# Fitting a minibinder to EpsH, side chain by side chain

How does a small helical protein cover greasy patches on its partner while also satisfying the hydroxyls, amides and backbone groups between them? That is the problem posed by our target, the beta(1,3)galactosyltransferase EpsH from Bacillota, where hydrophobic helix faces adjoin polar loops. All structures and binding changes here are computed predictions, not measurements.

Here is the target: MIFITLGSQKFQFDRLLEKIDKLVEESLICEDVFAQYGYSEYRPKYYEGKNFLDRDEFANWMKKSDIVITHGGTGAIIGAVKAGKKVVAVPRLAKYGEHVDDHQLQILNQFDGMGIIAACYELENLGECLRQVENVELCKYVSNTNTIIKSIEEYLDTINNK

And here is our starting binder, 94 residues long: GLSDEEFSDVAFRVAYEGPEKDMRALAKAAGFSKKDINRLIKGMRKNEKLKIFFQGAALIYLEVAFEEPVSKAKKIMKKYLDKILKKAIEEENQ

Backbone model:
């Protein structure tokens, strides 16, 4: 099944919800779909959803899903990747009233470049992005945190020893 | 303050771009006083390695958040920002 997460920001993402509704209507999405609508006003005709999910509801829908469609929020992407999901991310854009600026483009550029998500920059390509994410093995995230910590501690702590 | 989502977006911009505006916002959200934030920024302007380490602390947050709870990732990031502040203060006196 597909889980759509739009985050808790006070911004609509009606454009995304509507596009997905059309893909379901056209049988280009055949999986069951559930959406967290957030502050969006659009209500789909061909799939179900809820404005806001409590913590347990969100975790349950995340657990049931195989594919997560989300926006370009860092926390939303990290959460879905940590849950082991195939992630398609669509950027919120200021020109559509979806955010205050276009900063999500840079977030998507970085995570897509790391190979851990499929970025969908043009909504017209969403159907193709979903087909590609099913057929492409995304990279497993590998942390370099211990190496970074060692570098910082070696520099900052050497003065304290003397 | 910042929601967890906003915090993560600011941490991302700090880690990969490093604008002072976002560094101030991240330090404020991590609980640093206005006075200590000004000291951090002044220190980083004088010592580029402190800026690189600040960006490294933000990157640690992002990388830890992939494997551990967000609260743990924030705590670890704050630990390294505290070390960077301490170094900036020491260099004020040199």
């Amino acid at each position: 099944m597909i889980f759509i997460t739009l985050g808790s920001q006070k911004f609509q993402f009606d454009r995304l919800l509507e596009k997905i509704d059309k893909l379901v209507e056209e049988s280009l999405i055949c999986e069951d779909v559930f959406a967290q609508y957030g502050y969006s006003e659009y209500r789909p005709k061909y799939y179900e959803g809820k404005n806001f999910l409590d913590r347990d509801e969100f975790a349950n829908w995340m657990k049931k899903s195989d594919i997560v469609i989300t926006h370009g929020g860092t926390g939303a992407i990290i959460g879905a990747v940590k849950a082991g999901k195939k992630v398609v991310a669509v950027p919120r854009l200021a020109k559509y009233g979806e955010h205050v600026d276009d900063h999500q483009l840079q977030i998507l550029n970085q995570f897509d470049g790391m190979g851990i998500i499929a970025a969908c920059y043009e909504l017209e390509n969403l159907g193709e992005c979903l087909r590609q994410v099913e057929n492409v093995e995304l990279c497993k995230y590998v942390s370099n945190t211990n190496t970074i910590i060692k570098s910082i501690e070696e520099y900052l702590d050497t003065i304290n020893n003397k | 303050g910042l929601s967890d989502e906003e915090f993560s977006d600011v941490a991302f911009r700090v880690a990969y771009e490093g604008p002072e505006k976002d560094m101030r916002a991240l330090a404020k959200a991590a609980g640093f006083s206005k006075k200590d934030i000004n000291r951090l920024i002044k220190g980083m302007r004088k010592n580029e390695k402190l800026k690189i380490f600040f960006q490294g602390a933000a990157l640690i947050y992002l990388e830890v958040a992939f494997e551990e709870p967000v609260s743990k990732a924030k705590k670890i990031m704050k630990k390294y920002l505290d070390k960077i502040l301490k170094k900036a203060i020491e260099e004020e006196n040199q």

Binder helix 1 lies against target T74 and the stretch from H103 to F111. Helix 4 reaches from target I78 and K82, past the Y141–N144 loop, to the target's C-terminal helix, which binder helix 5 also meets. We compare each variant with the parent sequence, meaning the best design so far. Substitutions are always in the binder.

## 1. Y16S/A65E

We make a double substitution, Y16S/A65E, and the predicted outcome is a steep decline in binding. In the parent, Y16 on helix 1 rests against target Q110, while A65 on helix 4 touches target I78 and hydrogen-bonds through its backbone to K82. The variant cannot be placed reliably. Losing the ring or putting a charge beside isoleucine could each hurt, and we cannot separate them.

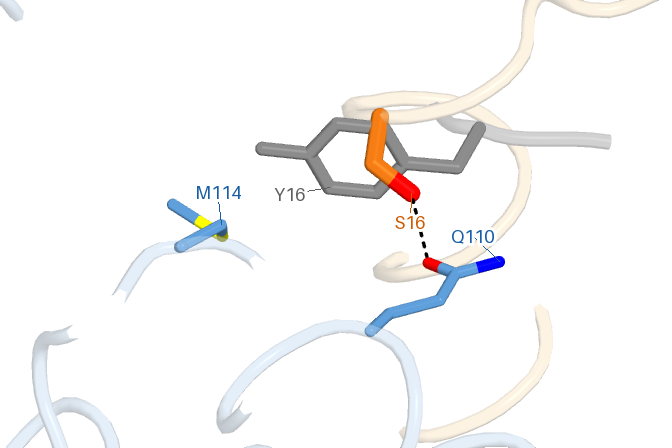
Y16S beside target Q110 and M114, with the old side chain gray, the new one orange and target residues blue. Here and below, any dashes link polar atoms that lie close in one sampled model; the text follows the consensus of the predictions, so the two can differ.

## 2. Y16N

The likely effect of Y16N is much weaker predicted binding. This time the tyrosine changes alone, and again no dependable binding geometry emerges. Asparagine can hydrogen-bond, but it presumably lacks the reach and flat surface that tyrosine offers target Q110.

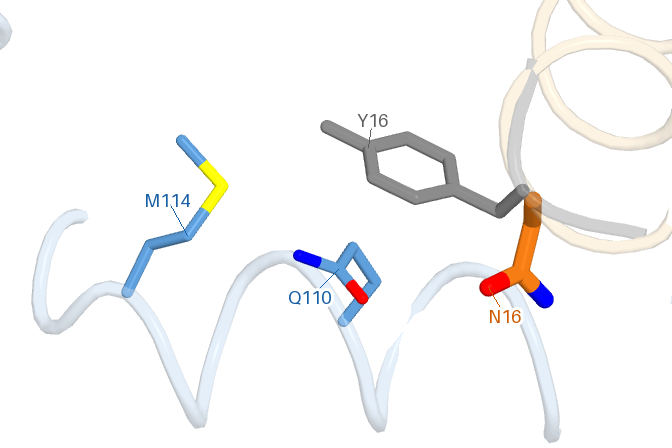
Y16N near target Q110 and M114, with the variant laid onto the parent's pose.

## 3. E63F

Following E63F, the modelled complex is less stable. The parent's E63, on helix 4, hydrogen-bonds to target Y141, S143 and T145, and to the backbone of N144 and T145. The variant's placement is uncertain, but a phenyl ring can make none of those bonds, which probably explains the loss.

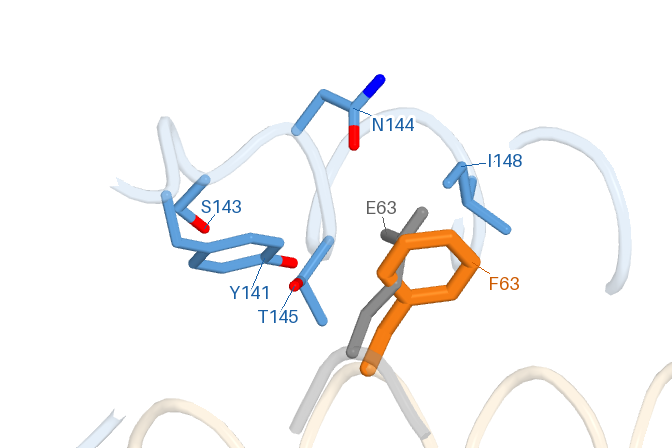
E63F among target Y141, S143, N144 and T145.

## 4. Y16K

With Y16K, the complex shows severely impaired binding in the prediction, and its arrangement is too doubtful to read contacts from. Lysine has the length that asparagine lacks, so reach alone seems insufficient. We can infer that the surface at target Q110 prefers a broad ring to a flexible, charged chain.

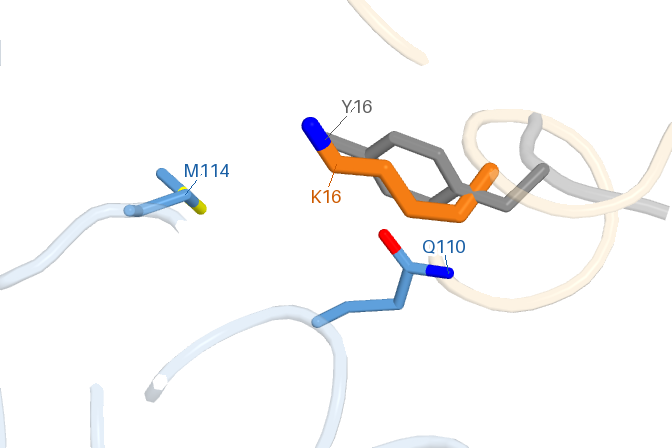
Y16K next to target Q110 and M114.

## 5. E5V

E5V raises a flag for a possible loss of predicted affinity. E5, early in helix 1, leans on target Q9; with valine, we get no trustworthy picture of the interface. A branched hydrocarbon may be a poor match for this polar target loop.

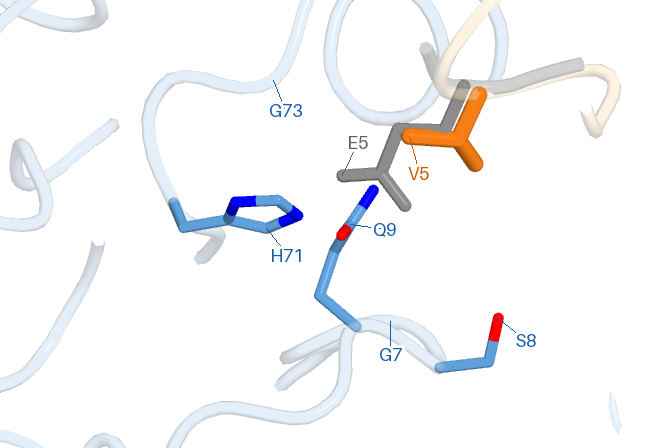
E5V with target S8, Q9 and G73.

## 6. A65Y/Y80R

Introduced into the parent sequence, A65Y/Y80R produces a loss in computed binding. Y80, on helix 5, covers target I149 and I152 and hydrogen-bonds to E153, while little A65 sits against target I78. Arginine may cover the isoleucines poorly, or tyrosine may crowd position 65. With paired substitutions and an unresolved pose, either remains possible.

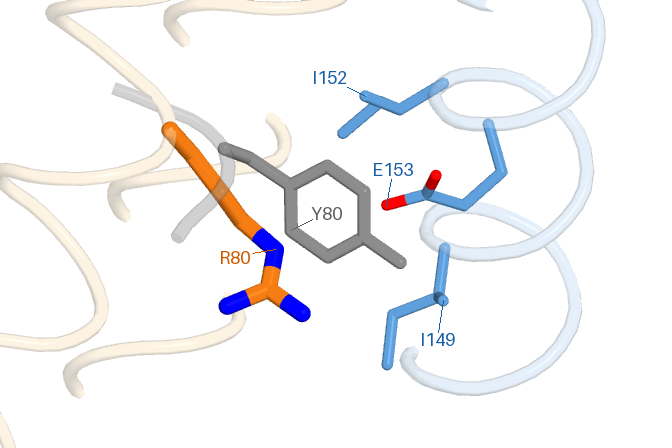
Y80R facing target I149, I152 and E153.

## 7. E63D

We make the substitution E63D, and the predicted outcome is a large improvement in binding. Aspartate keeps the hydrogen bonds to target Y141, S143 and T145 and to the backbone of N144 and T145. Packing against target N144 actually drops away, as does the contact between binder I60 and target I149.

So the contacts alone do not explain the gain. Perhaps a side chain shorter by one methylene holds the same network with less strain, or gives up less freedom in doing so. We carry D63 forward in the parent sequence.

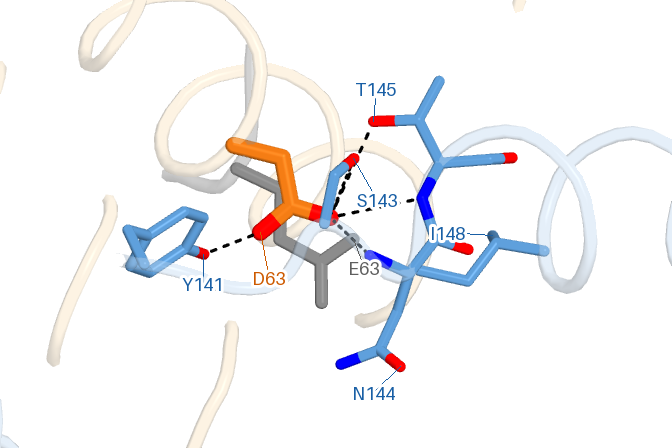
E63D among target Y141, S143, N144 and T145.

## 8. I60L

The expected effect of I60L is that binding gets neither appreciably stronger nor weaker. On helix 4, leucine retains isoleucine's contacts with target T145 and I148 and adds I149. Elsewhere, binder D63 gains packing while binder N47 loses a hydrogen bond to target Y155. Either hydrophobic shape appears to serve, and we keep I60.

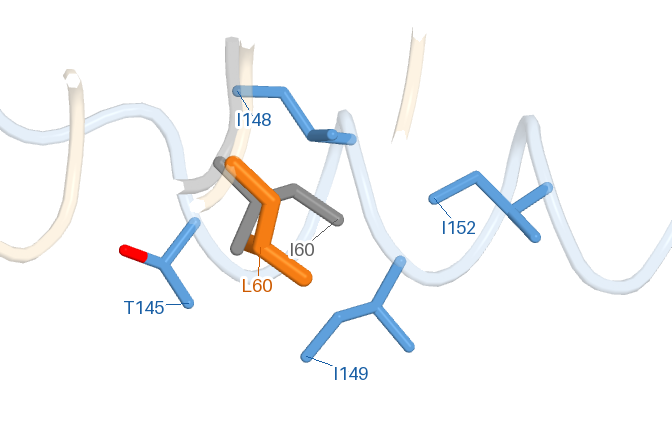
I60L against target T145, I148, I149 and I152.

## 9. E5S/F66V

Following E5S/F66V, the complex is predicted to be far less stable. F66, on helix 4, nestles among target I78, V81, F111, I116 and Y141; valine reaches only I78 and G79. Nearby, binder D63 loses its bonds to the target backbone, and binder A65 its bond to target K82. Serine at position 5 still hydrogen-bonds to target Q9 but lets go of target S8. An underfilled hydrophobic pocket is a plausible cause, although neither substitution is tested alone.

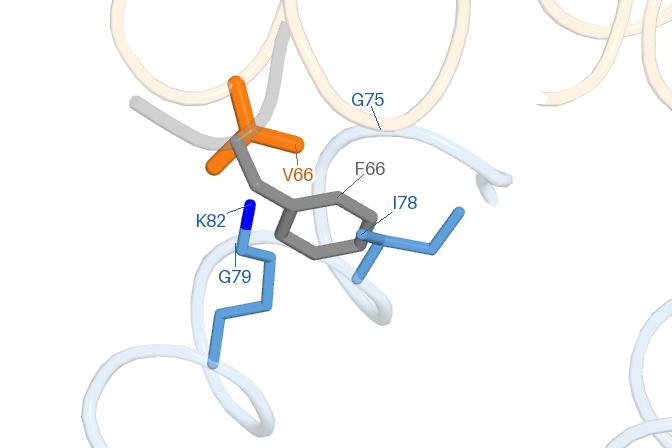
F66V near target I78, G79 and K82, with the old binder laid onto the new pose.

## 10. F12Y

With F12Y, the modelled complex shows sharply impaired binding. The parent's F12 projects from helix 1 onto target Q106, I107, Q110 and F111. We add just a hydroxyl, and the binder no longer settles into a credible position. That group may lack room, or be buried without a hydrogen-bond partner.

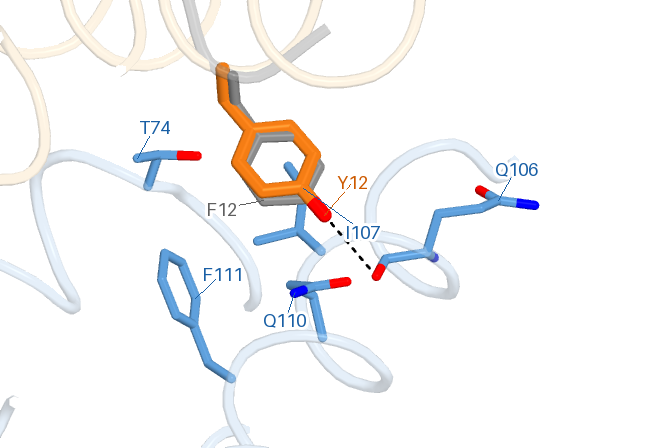
F12Y surrounded by target Q106, I107, Q110 and F111.

## 11. E67F

The prediction flags E67F as a possible affinity gain. At the end of helix 4, glutamate only grazes target K82, whereas phenylalanine lies against target Y141 and S143. The ring seems to turn a nearly idle position into useful packing, beside the loop that binder D63 already holds. Although binder E5 loses its packing against target Q9, F67 joins the parent sequence.

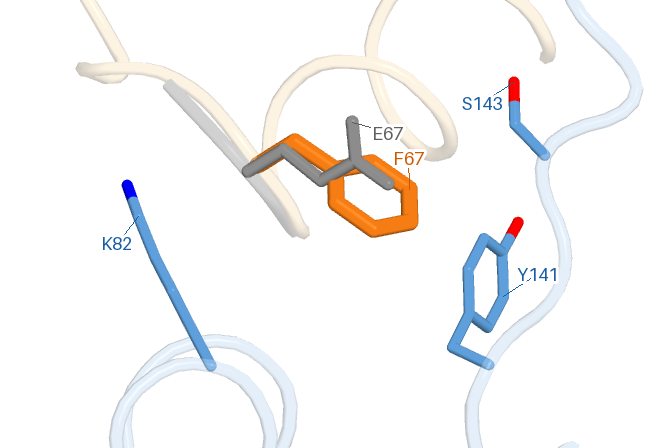
E67F with target K82, Y141 and S143.

## 12. F12I

Placed in this parent, F12I produces a large loss in predicted binding. Isoleucine still meets target I107, Q110 and F111, but gives up T74 and Q106, which the ring also reaches. Taken with F12Y, this suggests a site that reads shape closely and wants a flat, wholly nonpolar side chain.

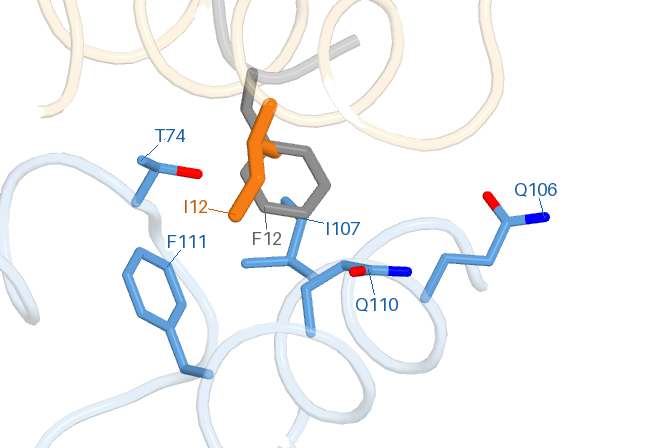
F12I amid target T74, Q106, I107, Q110 and F111.

## 13. A65W

We substitute A65W, and the computed outcome is a major decline in binding. Tryptophan preserves alanine's contact with target I78 and the backbone bond to K82, and even adds target G75. Nothing in those contacts accounts for the decline. One possibility is that helix 4 approaches too closely here to house an indole comfortably.

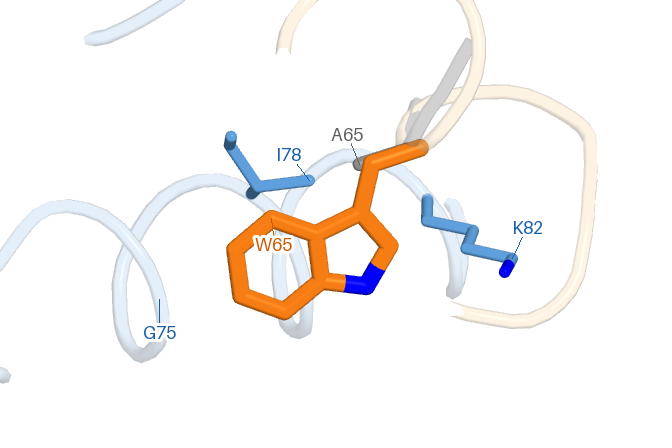
A65W beside target G75, I78 and K82.

## 14. D9H

The likely effect of D9H is weaker binding in the model. From helix 1, aspartate hydrogen-bonds to both the side chain and the backbone of target T74. Histidine trades those bonds for contact with target H103. Binder E5 picks up bonds to the backbone of target T74 and G75, but apparently cannot make up for the carboxylate at position 9.

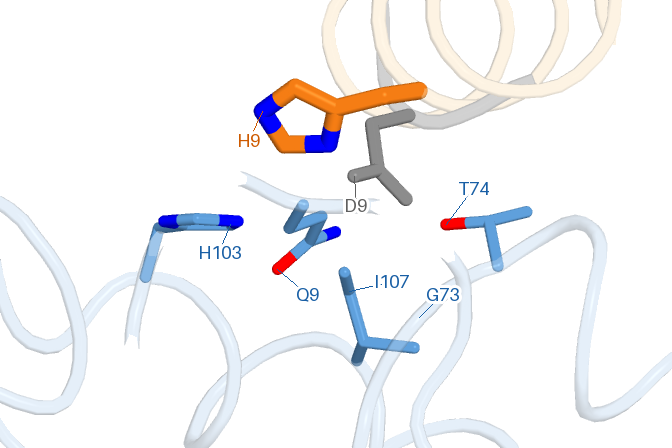
D9H near target T74, H103 and I107.

## 15. E5D/E91L

Following E5D/E91L, the predicted complex is more stable. The shorter D5 surrenders glutamate's hydrogen bonds to target S8 and hardly meets the target at all. On helix 5, E91 only brushes target Y155, whereas leucine lies along target I159, N160 and N161, with a backbone hydrogen bond to N161.

Binder K49 and F53 also gain contact with target I159, though the salt bridge from binder K83 to target E153 goes. Better coverage of the target's tail is an attractive explanation, but we cannot credit either substitution alone. Both enter the parent sequence.

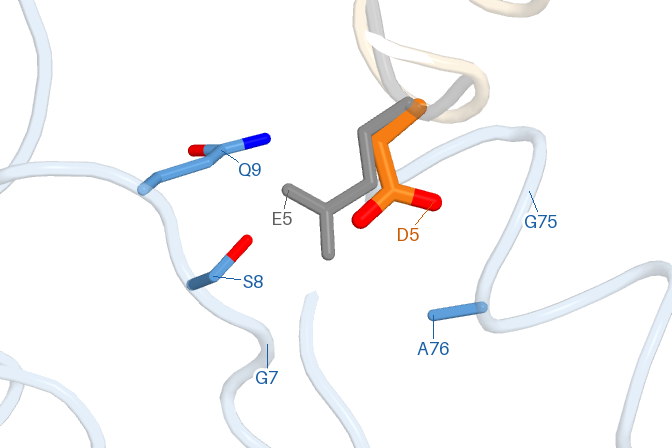
E5D with target S8, Q9, G75 and A76.

## 16. K49E

After K49E, the complex is expected to show impaired binding. Lysine on helix 4 rests against target I159; glutamate meets Y155 instead. The salt bridge from binder K83 to target E153 returns, but binder F53 loses target L156, and helix 1 loses some packing against target H103. Lysine's longer hydrocarbon stem, or its positive charge near the target's acidic C-terminal helix, may suit this spot better.

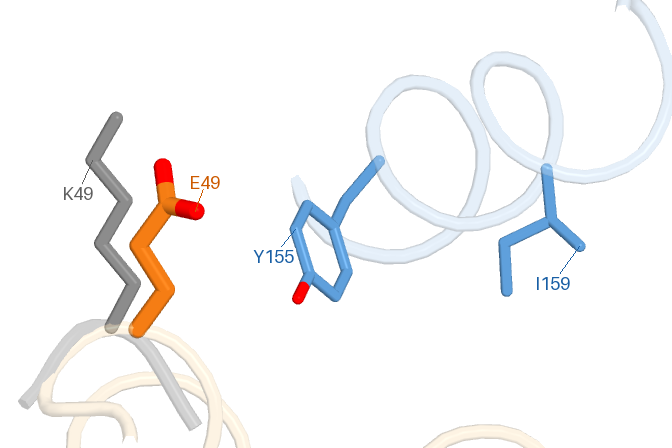
K49E alongside target Y155 and I159.

## 17. F53A

F53A is flagged as possibly making no difference to predicted affinity. Look at what goes: this helix 4 ring touches target S151, I152, Y155, L156 and I159, and alanine keeps only L156. Neighbors may compensate, since binder K49, I52 and I60 gain contacts with target T158, Y155 and I152, respectively. A well-connected residue, then, need not be essential. The parent retains F53.

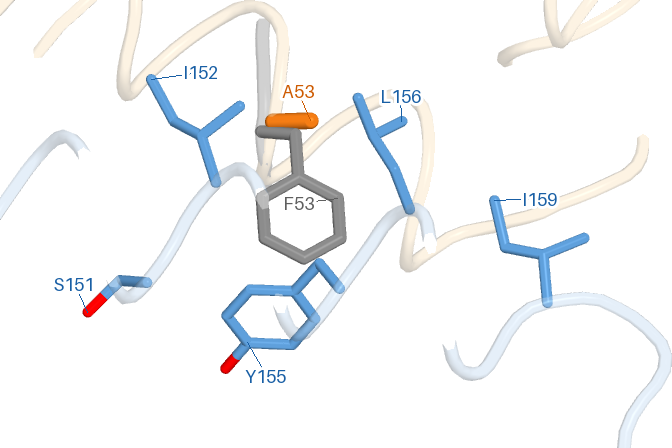
F53A opposite target S151, I152, Y155, L156 and I159.

## 18. F66W

Introduced into the parent sequence, F66W produces a heavy loss in modelled binding. Tryptophan meets the same target residues as phenylalanine: I78, V81, F111, I116 and Y141. Over on helix 1, however, F12 loses target T74 and H103, and R13 also loses H103. We might infer that the larger ring fits only by disturbing how the rest of the binder sits.

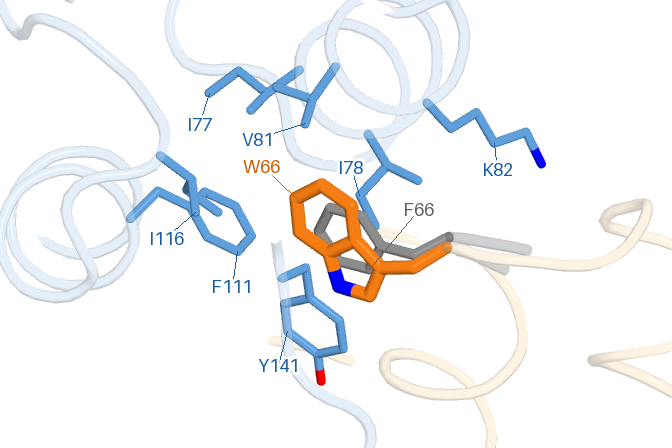
F66W among target I78, V81, F111, I116 and Y141.

## What this target wants from a binder

The best design overall carries E5D/E63D/E67F/E91L. Its interface is modelled with confidence, and its predicted binding is far better than that of the start.

Here is its sequence: GLSDDEFSDVAFRVAYEGPEKDMRALAKAAGFSKKDINRLIKGMRKNEKLKIFFQGAALIYLDVAFFEPVSKAKKIMKKYLDKILKKAIELENQ

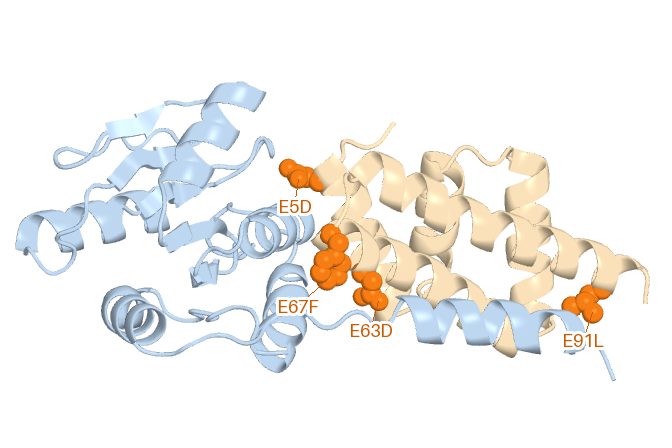
The whole final complex, with the target pale blue, the binder pale orange and side chains that differ from the start as orange spheres.

On binder helix 1, the predictions favor aspartate at 9 to bond with target T74, phenylalanine at 12 against target I107 and F111, and tyrosine at 16 over target Q110. On helix 4, they favor a short carboxylate at 63 for the target's Y141–T145 segment, a small residue at 65, phenylalanine at 66 for the hydrophobic pocket, and another at 67 against target Y141.

Toward the edges, they prefer lysine to glutamate at binder position 49, and they favor leucine at 91 together with aspartate at 5, where valine fares poorly. There is latitude for alanine at 53 or leucine at 60.

What should we avoid? The predictions argue against replacing the ring at 16 with a short polar or charged side chain, removing the carboxylates at 9 and 63, and adding bulk at 65. They also warn us against treating similar side chains as interchangeable: neither tyrosine nor isoleucine stands in for phenylalanine at 12, and tryptophan does not at 66.